# Designing an antibody Fv against a bacterial DUF1844 domain-containing protein

Target sequence: MLASAEEVGVSARPEISFNALVVSLATSAAVHLGDVVDSSSGKRQSPNIEAAGHMLDLLVVLADKTKGNLTPGEEVFLTRVLKELRMRYAEACNSGGSATP

Starting Fv, numbered sequentially along each chain: VH: EVQLVESGAEVKKPGASVKVSCKASGYLFVLFPIHWVRQAPGQRLEWMGWISPIDDKTKYSQKFQDRVTITRDTSASTAYMELSSLRSEDTAIYYCARAGNPYGAYYYGGLGSFIDYWGQGTLVTVSS VL: QSALTQPASVSGSPGQSITISCTGTSSDVRNLNYLSWFQQHPGKAPKLMLYDVSKRLSGVSSRFSGSKSGNTASLTISGLQAEDEADYYCSSPLSDGKYVFGGGTKLTVL

Co-folded model of the target and the binder:
């Protein structure tokens, strides 16, 4: 059960934005890459390269389908996320064994 | 492996400013908030503020709000903390630290979140 | 005054159990569900030991445990060892989106 916004002292929920959507999708990639500490075990998970690659592909589809319809700030943010995700994915592939995307 | 590497020690005079950098590697820097925390010699940890990665909004401790500026450069995977109008009481080790959860999954930043990785600390000495 | 209050010091002998308390002193930290504990040895950066009250970070000994009751969280170290001698800090997010550390507790192993 998630804590309510009033229990943690912020507004009911954050304003929904394109950047928040991008972060939601990219968060799944971060989990699969082991960048997030698993709250139940307290350790970073071993990378799931195939699942991380799938999340990267989903973000690429999002970029394609939104081409020409993003504000400059949204386009910059999505480009940064994709750039960092591609680099982290490649790093995880080299560390965790061979996986061809 | 997550690493946060801070810039080197600084010696400053009262009234000057200092800007400490924190270069991150080994994780998706663009998604994780960065906190700044200081510790004067022999004293407690003091939280200074944090920066949201998606819109660069900041929250600052009331104590530092008029003098601290936290920024970042995502293209360099680097966060910065600038403290102005320095006084001798600002002599401390300044740490950058990563939030353990990406912004947006637990939007509330420091709320419901924890700090999991720390830089090595940057000593700033303010003396006349 | 910090919104989280810790005793200034505690001590114990090797093999004993000790408990360090962390009490929320304002409405901003009324529920301590997100409380973390850090260990700091001299000259080192703090190290996260527990988060969300009782969840241990990987590599942290099961001798370290956490609990809460009301507005007081507790860190318990069983089987006290010399290397446990350090400063311990609790921390919590605040209701306004800011963050706070307790004043710290110096643990001495006698």
């Amino acid at each position: 059960m998630l804590a309510s916004a009033e229990e943690v002292g912020v507004s009911a929920r954050p304003e929904i934005s394109f950047n928040a959507l991008v972060v939601s999708l990219a968060t799944s990639a971060a989990v699969h890459l082991g960048d997030v500490v698993d709250s139940s075990s307290g350790k970073r998970q071993s990378p799931n390269i195939e699942a991380a690659g799938h999340m990267l592909d989903l973000l690429v589809v999002l970029a394609d389908k939104t081409k020409g319809n993003l504000t400059p700030g949204e386009e910059v943010f999505l480009t940064r996320v994709l750039k960092e995700l591609r680099m982290r994915y490649a790093e995880a592939c080299n560390s965790g064994g061979s996986a061809t995307p | 492996e997550v690493q946060l590497v801070e810039s080197g020690a600084e010696v400053k005079k009262p009234g000057a400013s200092v800007k400490v950098s924190c270069k991150a590697s080994g994780y998706l820097f663009v998604l994780f908030p960065i906190h700044w925390v200081r510790q004067a010699p022999g004293q407690r940890l003091e939280w200074m503020g944090w920066i949201s990665p998606i819109d660069d909004k900041t929250k600052y401790s009331q104590k530092f709000q008029d003098r601290v500026t936290i920024t970042r450069d995502t293209s360099a995977s680097t966060a910065y903390m600038e403290l102005s109008s320095l006084r001798s009481e600002d002599t401390a080790i300044y740490y950058c630290a990563r939030a353990g959860n990406p912004y947006g999954a637990y939007y509330y930043g420091g709320l419901g979140s924890f700090i999991d990785y720390w830089g090595q600390g940057t000593l700033v000495t303010v003396s006349s | 005054q910090s919104a989280l209050t810790q005793p200034a010091s505690v001590s114990g002998s090797p093999g004993q159990s000790i408990t360090i308390s962390c009490t929320g002193t304002s409405s901003d930290v009324r529920n301590l569900n997100y409380l973390s504990w850090f260990q700091q040895h001299p000259g080192k950066a703090p190290k996260l030991m527990l988060y969300d009250v009782s969840k241990r970070l990987s590599g942290v000994s099961s001798r370290f445990s956490g609990s809460k009751s009301g507005n007081t969280a507790s860190l318990t170290i069983s089987g006290l060892q010399a290397e446990d001698e350090a400063d311990y800090y609790c921390s919590s997010p605040l209701s306004d989106g800011k963050y706070v550390f307790g004043g710290g507790t110096k643990l001495t192993v006698l």

All structures here are computed rather than measured, so every effect on binding is a prediction.

## Round 1: light G97T

With light G97T present, the binder's predicted hold on the target stays about the same. Neither glycine nor threonine at this CDR-L3 position makes steady contact with the target. The starting design remains the current lead.

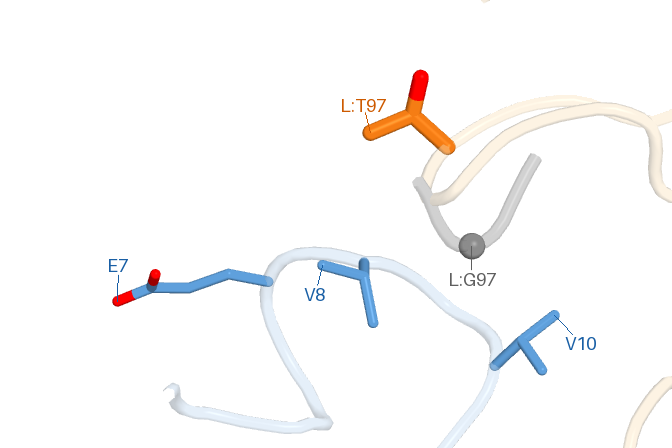
Light G97T near target Glu7, Val8 and Val10, with the old side chain gray, the new one orange and the target blue. The close-ups each come from a single predicted structure, whose polar contacts are dashed; the text goes by what most predictions agree on, which may be fewer bonds.

## Round 2: heavy Y117F + light S58F + light S95V

The predicted effect of heavy Y117F + light S58F + light S95V is positive, and the variant becomes the current lead. In CDR-L2, light Phe58 keeps serine's backbone hydrogen bond with target Gly42 and its packing against Lys43. The CDR-H3 and CDR-L3 substitutions give up faint contacts with target Arg44 and Val10, respectively, while heavy Phe114 and Asp116 settle against target Val37. No single substitution can be credited.

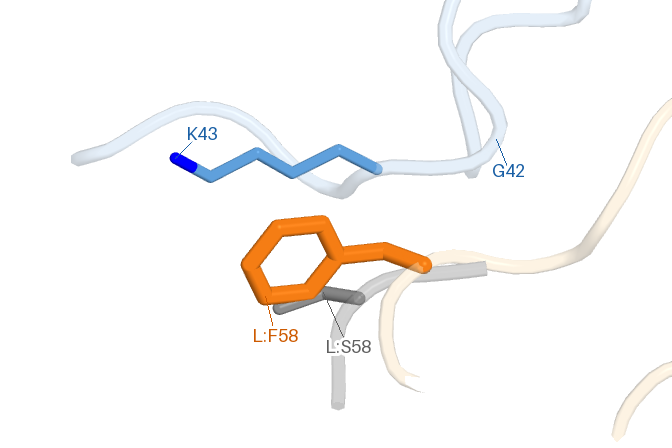
Light S58F beside target Gly42 and Lys43.

## Round 3: heavy Y107R

If heavy Y107R is made, binding is expected to improve. In CDR-H3, tyrosine rests against target Pro14, whereas arginine only grazes it. The benefit may be indirect: heavy Asn101 gains a hydrogen bond to target Ser39, and heavy Thr74 meets target Arg80. Arg107 joins the current lead.

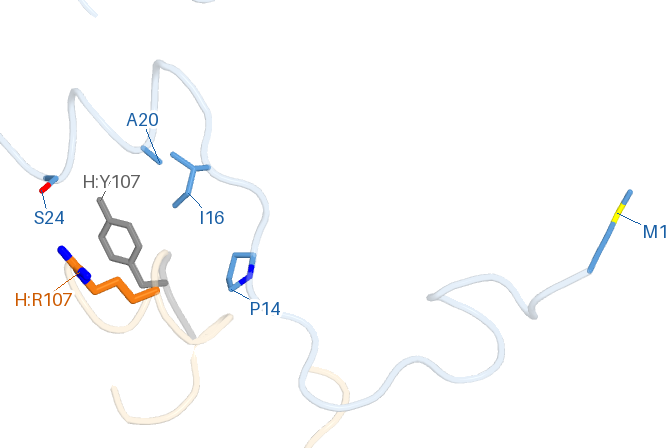
Heavy Y107R with target Met1, Pro14, Ile16, Ala20 and Ser24.

## Round 4: heavy L28Y

For the heavy L28Y variant, predicted binding deteriorates sharply. In CDR-H1, leucine lies against target Glu84 and Leu85 and hydrogen-bonds through its backbone to Asp35. Tyrosine reaches further, to target Ala30, Val36 and Arg88, and also bonds to Asp35. However, the binder shifts, and heavy Tyr27, Phe32 and Arg98 lose their contacts with Asp35. The ring is probably too bulky to fit without displacing its neighbors, and Leu28 stays.

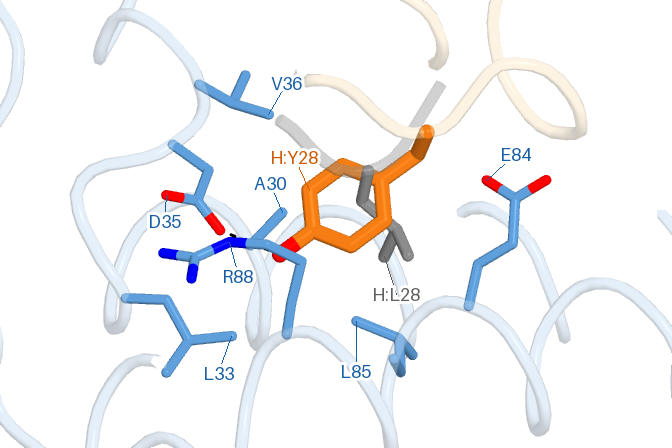
Heavy L28Y among target Ala30, Leu33, Asp35, Val36, Glu84, Leu85 and Arg88.

## Round 5: heavy P53W

Modeled engagement of the target wanes with heavy P53W. The CDR-H2 proline only brushes target Phe77, while tryptophan presses against both Phe77 and Val23. Heavy Leu31 loses its own contact with Val23, and heavy Asn101 its bond to target Ser39, suggesting that the new packing costs more than it adds. Proline is retained.

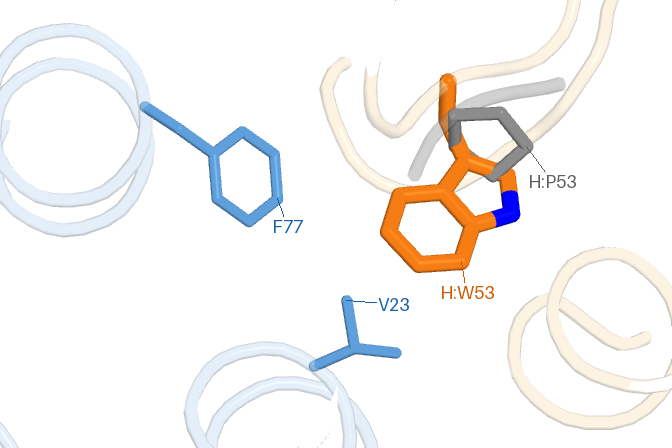
Heavy P53W beside target Val23 and Phe77.

## Round 6: heavy Y27F + L28V

Given heavy Y27F + L28V, predicted binding rises, and the pair enters the current lead. Heavy Phe27 lies against target Asp35 as tyrosine does, so the hydroxyl seems dispensable. Heavy Val28 preserves leucine's contacts and adds target Arg88, while heavy Tyr103 gains a hydrogen bond to the backbone of target Ser28. A compact residue at heavy position 28 fits the lesson of round 4, although neither substitution is tested alone.

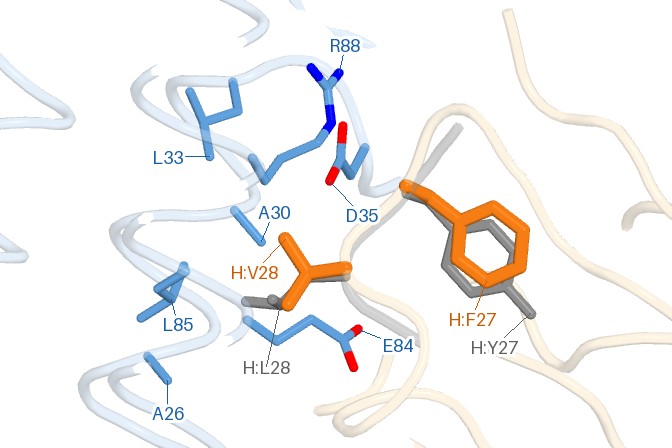
Heavy Y27F + L28V with target Ala26, Ala30, Leu33, Asp35, Glu84, Leu85 and Arg88.

## Round 7: heavy G100D

With heavy G100D present, the binder's hold is predicted to loosen greatly. In CDR-H3, glycine forms a backbone-to-backbone hydrogen bond with target Val37. Aspartate also bonds to that backbone and lies against target Val36 and Val37, but heavy Asn101 loses its contacts with both, and heavy Tyr103 its bond to the target Ser28 backbone. A charged side chain probably fits poorly against these valines. Gly100 stays.

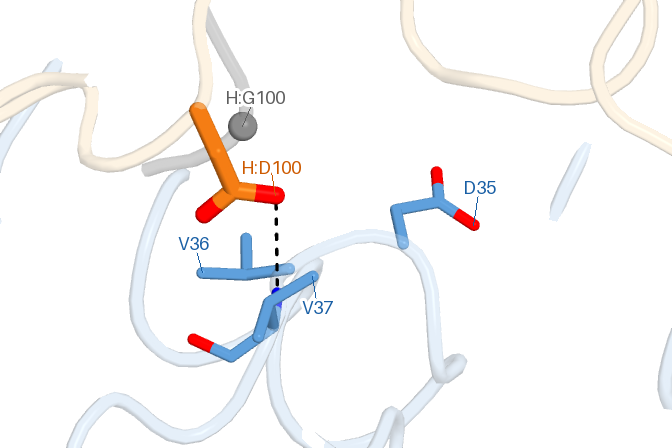
Heavy G100D beside target Asp35, Val36 and Val37.

## Round 8: heavy G100D + F117Y

The computed effect of heavy G100D + F117Y is negative. Heavy Asp100 only skims target Val36, and heavy Asn101 again loses its bond to target Val37. The restored heavy Tyr117 hydrogen-bonds to target Arg44, which phenylalanine's side chain cannot do. This may explain why the decline is milder than with G100D alone, but the current lead stands.

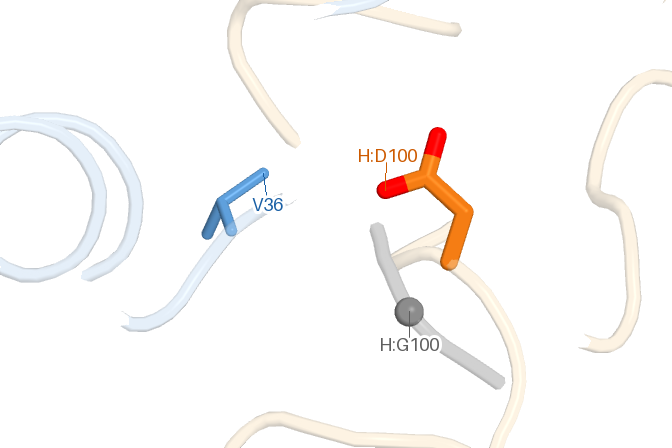
Heavy G100D next to target Val36.

## Round 9: heavy R107M

If heavy R107M is made, binding is expected to be severely compromised. Methionine trades arginine's faint contact with target Pro14 for equally faint ones with Ser24, Ser28 and Met55, and heavy Asn101 lets go of target Val36 and Val37. Since arginine outperforms both tyrosine and methionine, it may help position CDR-H3, though its direct contacts do not show how. It is retained.

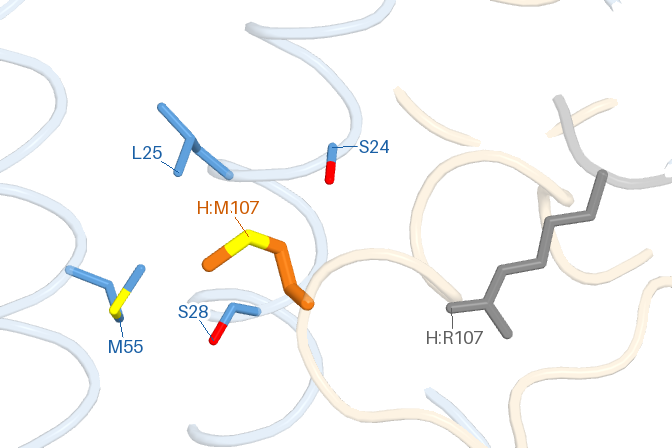
Heavy R107M with target Ser24, Leu25, Ser28 and Met55, the old binder overlaid on the new pose.

## Round 10: heavy G100D + R107M + F117Y

For the heavy G100D + R107M + F117Y variant, predicted binding deteriorates. Asp100 contacts target Val36 and Val37, Met107 rests on target Pro14 and Ala20, and Tyr117 bonds to target Arg44. The binder moves, losing the contacts of heavy Leu31 with target Val23 and heavy Ile54 with target Asn19. The decline is smaller than with G100D or R107M alone, so the effects do not simply add. None is adopted.

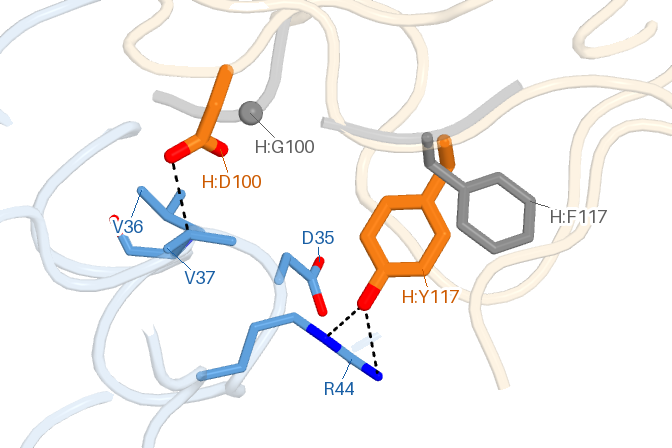
Heavy G100D + F117Y with target Asp35, Val36, Val37 and Arg44.

## Round 11: heavy F32Y

Modeled engagement wanes steeply with heavy F32Y. The CDR-H1 phenylalanine sits against target Asp35 and Val36, and tyrosine exchanges this packing for a hydrogen bond to the Asp35 backbone. Heavy Gly100 and Asn101 both lose their bonds to target Val37. There seems to be little room for a hydroxyl here, and Phe32 stays.

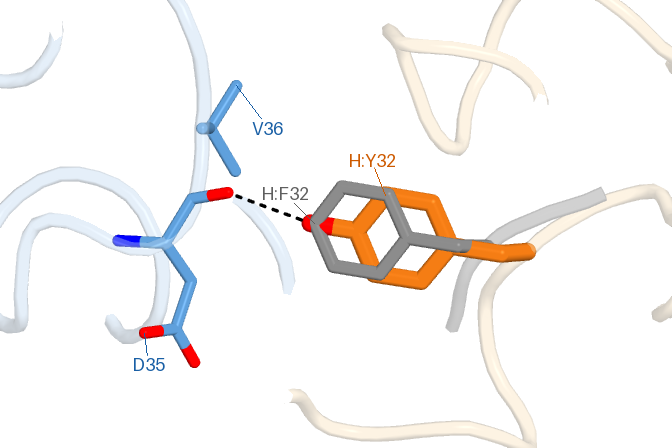
Heavy F32Y beside target Asp35 and Val36.

## Round 12: heavy F32L

Given heavy F32L, predicted binding drops. Leucine keeps the contact with target Val36 but not Asp35. The binder shifts, separating heavy Asn101 from target Val36 and heavy Tyr103 from target Thr27. Together with round 11, this suggests that the site needs both the size and the nonpolar edge of phenylalanine, which is kept.

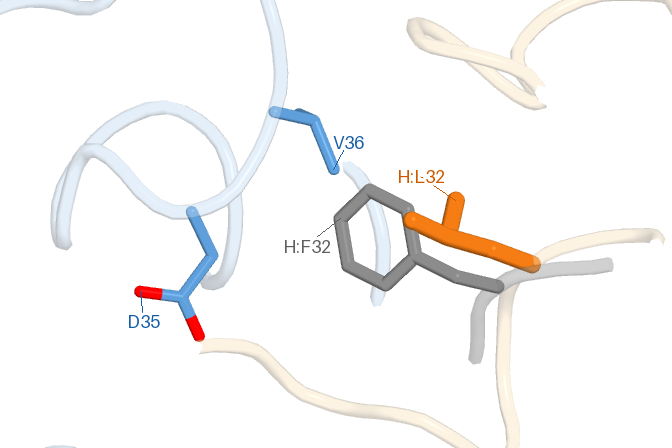
Heavy F32L beside target Asp35 and Val36.

## Round 13: heavy G100D + heavy F117Y + light L35V

With heavy G100D + heavy F117Y + light L35V present, the predicted hold loosens markedly. Heavy Tyr117 bonds to target Arg44, but heavy Asp100 only grazes target Val36 and Val37, and heavy Asn101 loses both. Light position 35, in CDR-L1, has no steady target contact as leucine or valine, so its contacts do not explain the steeper fall than in round 8. The current lead is unchanged.

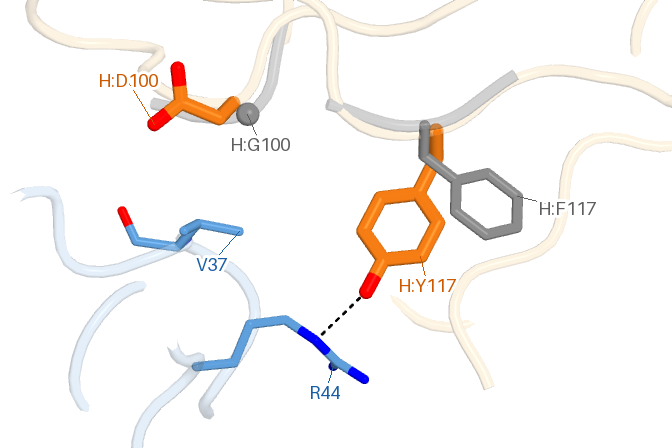
Heavy G100D + F117Y with target Val37 and Arg44.

## Round 14: heavy G100D + Y108Q + F117Y

The computed effect of heavy G100D + Y108Q + F117Y is strongly negative. Asp100 and Tyr117 behave as in round 13, and neither tyrosine nor glutamine at CDR-H3 position 108 steadily touches the target. The binder repositions, breaking the bond between heavy Thr74 and target Arg80 and pulling heavy Asn101 off target Val36. Again the bond to target Arg44 appears insufficient compensation, and the variant is set aside.

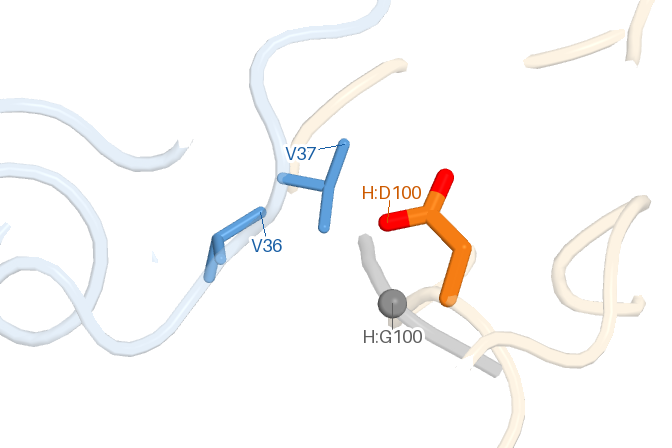
Heavy G100D beside target Val36 and Val37.

## Round 15: heavy V30Q + heavy G100P + light L94M

If heavy V30Q + heavy G100P + light L94M are combined, binding is expected to suffer badly. In CDR-H1, Gln30 touches target Arg80 and Val81 but loses valine's packing and backbone bond with Glu84. Heavy Pro100, which has no backbone NH to donate, loses the bond with target Val37, while light Met94 in CDR-L3 gains only a glancing contact with target Ser11. The binder shifts, and heavy Val28 and Phe29 lose backbone bonds to target Asp35 and Glu84. The individual effects cannot be separated, and none is kept.

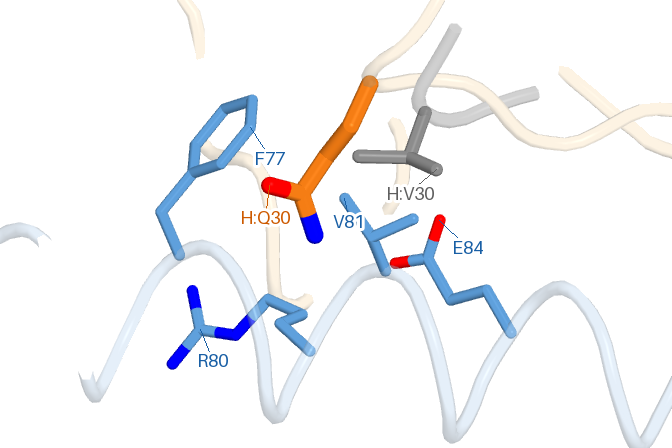
Heavy V30Q with target Phe77, Arg80, Val81 and Glu84.

## Round 16: light N31D

For the light N31D variant, predicted binding persists essentially unchanged. The CDR-L1 asparagine just brushes target Glu7, and aspartate makes no steady contact. Losing so marginal a contact appears to matter little, and the current lead keeps Asn31.

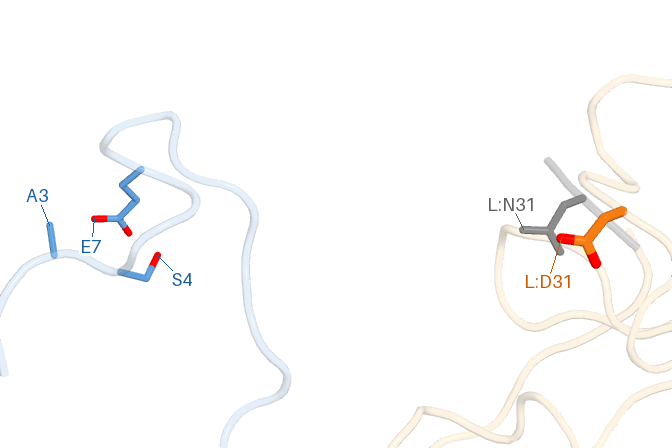
Light N31D near target Ala3, Ser4 and Glu7.

## Round 17: heavy Y108V

Modeled engagement stays about level with heavy Y108V. Tyrosine has no steady target contact, and valine only skims target Val10 and Ser11. Light Tyr51 gains a hydrogen bond to the backbone of target Asp38 without evident benefit, so Tyr108 stays.

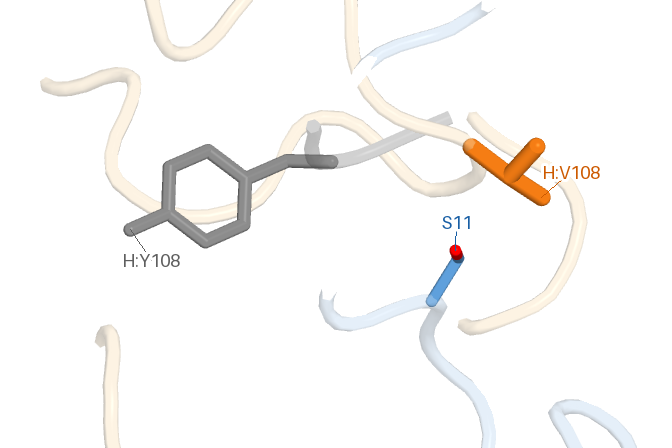
Heavy Y108V near target Ser11, the old binder overlaid on the new pose.

## The final design

The best design is the lead from round 6, carrying heavy Y27F + L28V + Y107R + Y117F and light S58F + S95V. It is predicted to bind far better than the starting design, with moderate confidence in the modeled interface.

Final sequence: VH: EVQLVESGAEVKKPGASVKVSCKASGFVFVLFPIHWVRQAPGQRLEWMGWISPIDDKTKYSQKFQDRVTITRDTSASTAYMELSSLRSEDTAIYYCARAGNPYGAYRYGGLGSFIDFWGQGTLVTVSS VL: QSALTQPASVSGSPGQSITISCTGTSSDVRNLNYLSWFQQHPGKAPKLMLYDVSKRLFGVSSRFSGSKSGNTASLTISGLQAEDEADYYCSSPLVDGKYVFGGGTKLTVL

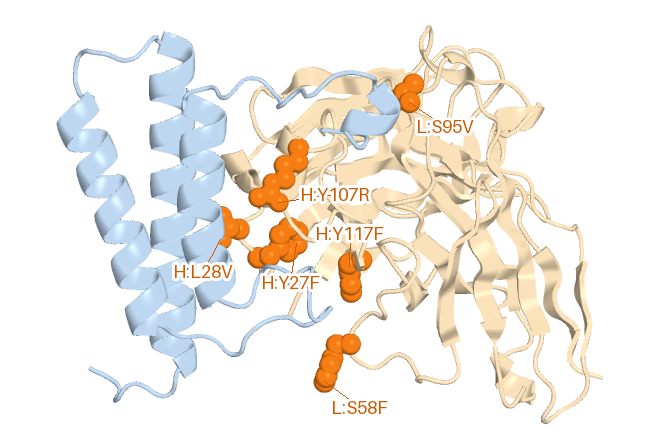
The final complex, with the target pale blue, the binder pale orange and side chains that differ from the start as orange spheres.

## What this target wants from a binder

The predictions favor a close, largely nonpolar fit between CDR-H1 and the target's helices and adjoining loop. That means an aromatic ring at heavy 27 against target Asp35, compact aliphatic residues at heavy 28 and 30 against target Val81, Glu84 and Leu85, and phenylalanine at heavy 32 against target Asp35 and Val36.

They also favor hydrogen bonds to the backbone of the target loop: heavy Arg98 to Asp35, heavy Gly100 and Asn101 to Val37, and light Tyr51 and Phe58 to Gly42. Arginine is preferred at heavy 107 despite little direct contact. In the final model, heavy Tyr103 and Tyr106 add hydrogen bonds to target Ser28 and Ser24, and heavy Asp56 forms a salt bridge with target Arg80, though none of the three is varied.

The predictions argue against large rings at heavy 28 and 53, tyrosine or leucine at heavy 32, methionine at heavy 107 and replacing heavy Gly100, where every variant tried fares worse. Single substitutions at light 31, light 97 and heavy 108 make little difference. On this target, a new contact seems to offer little when it displaces those already in place.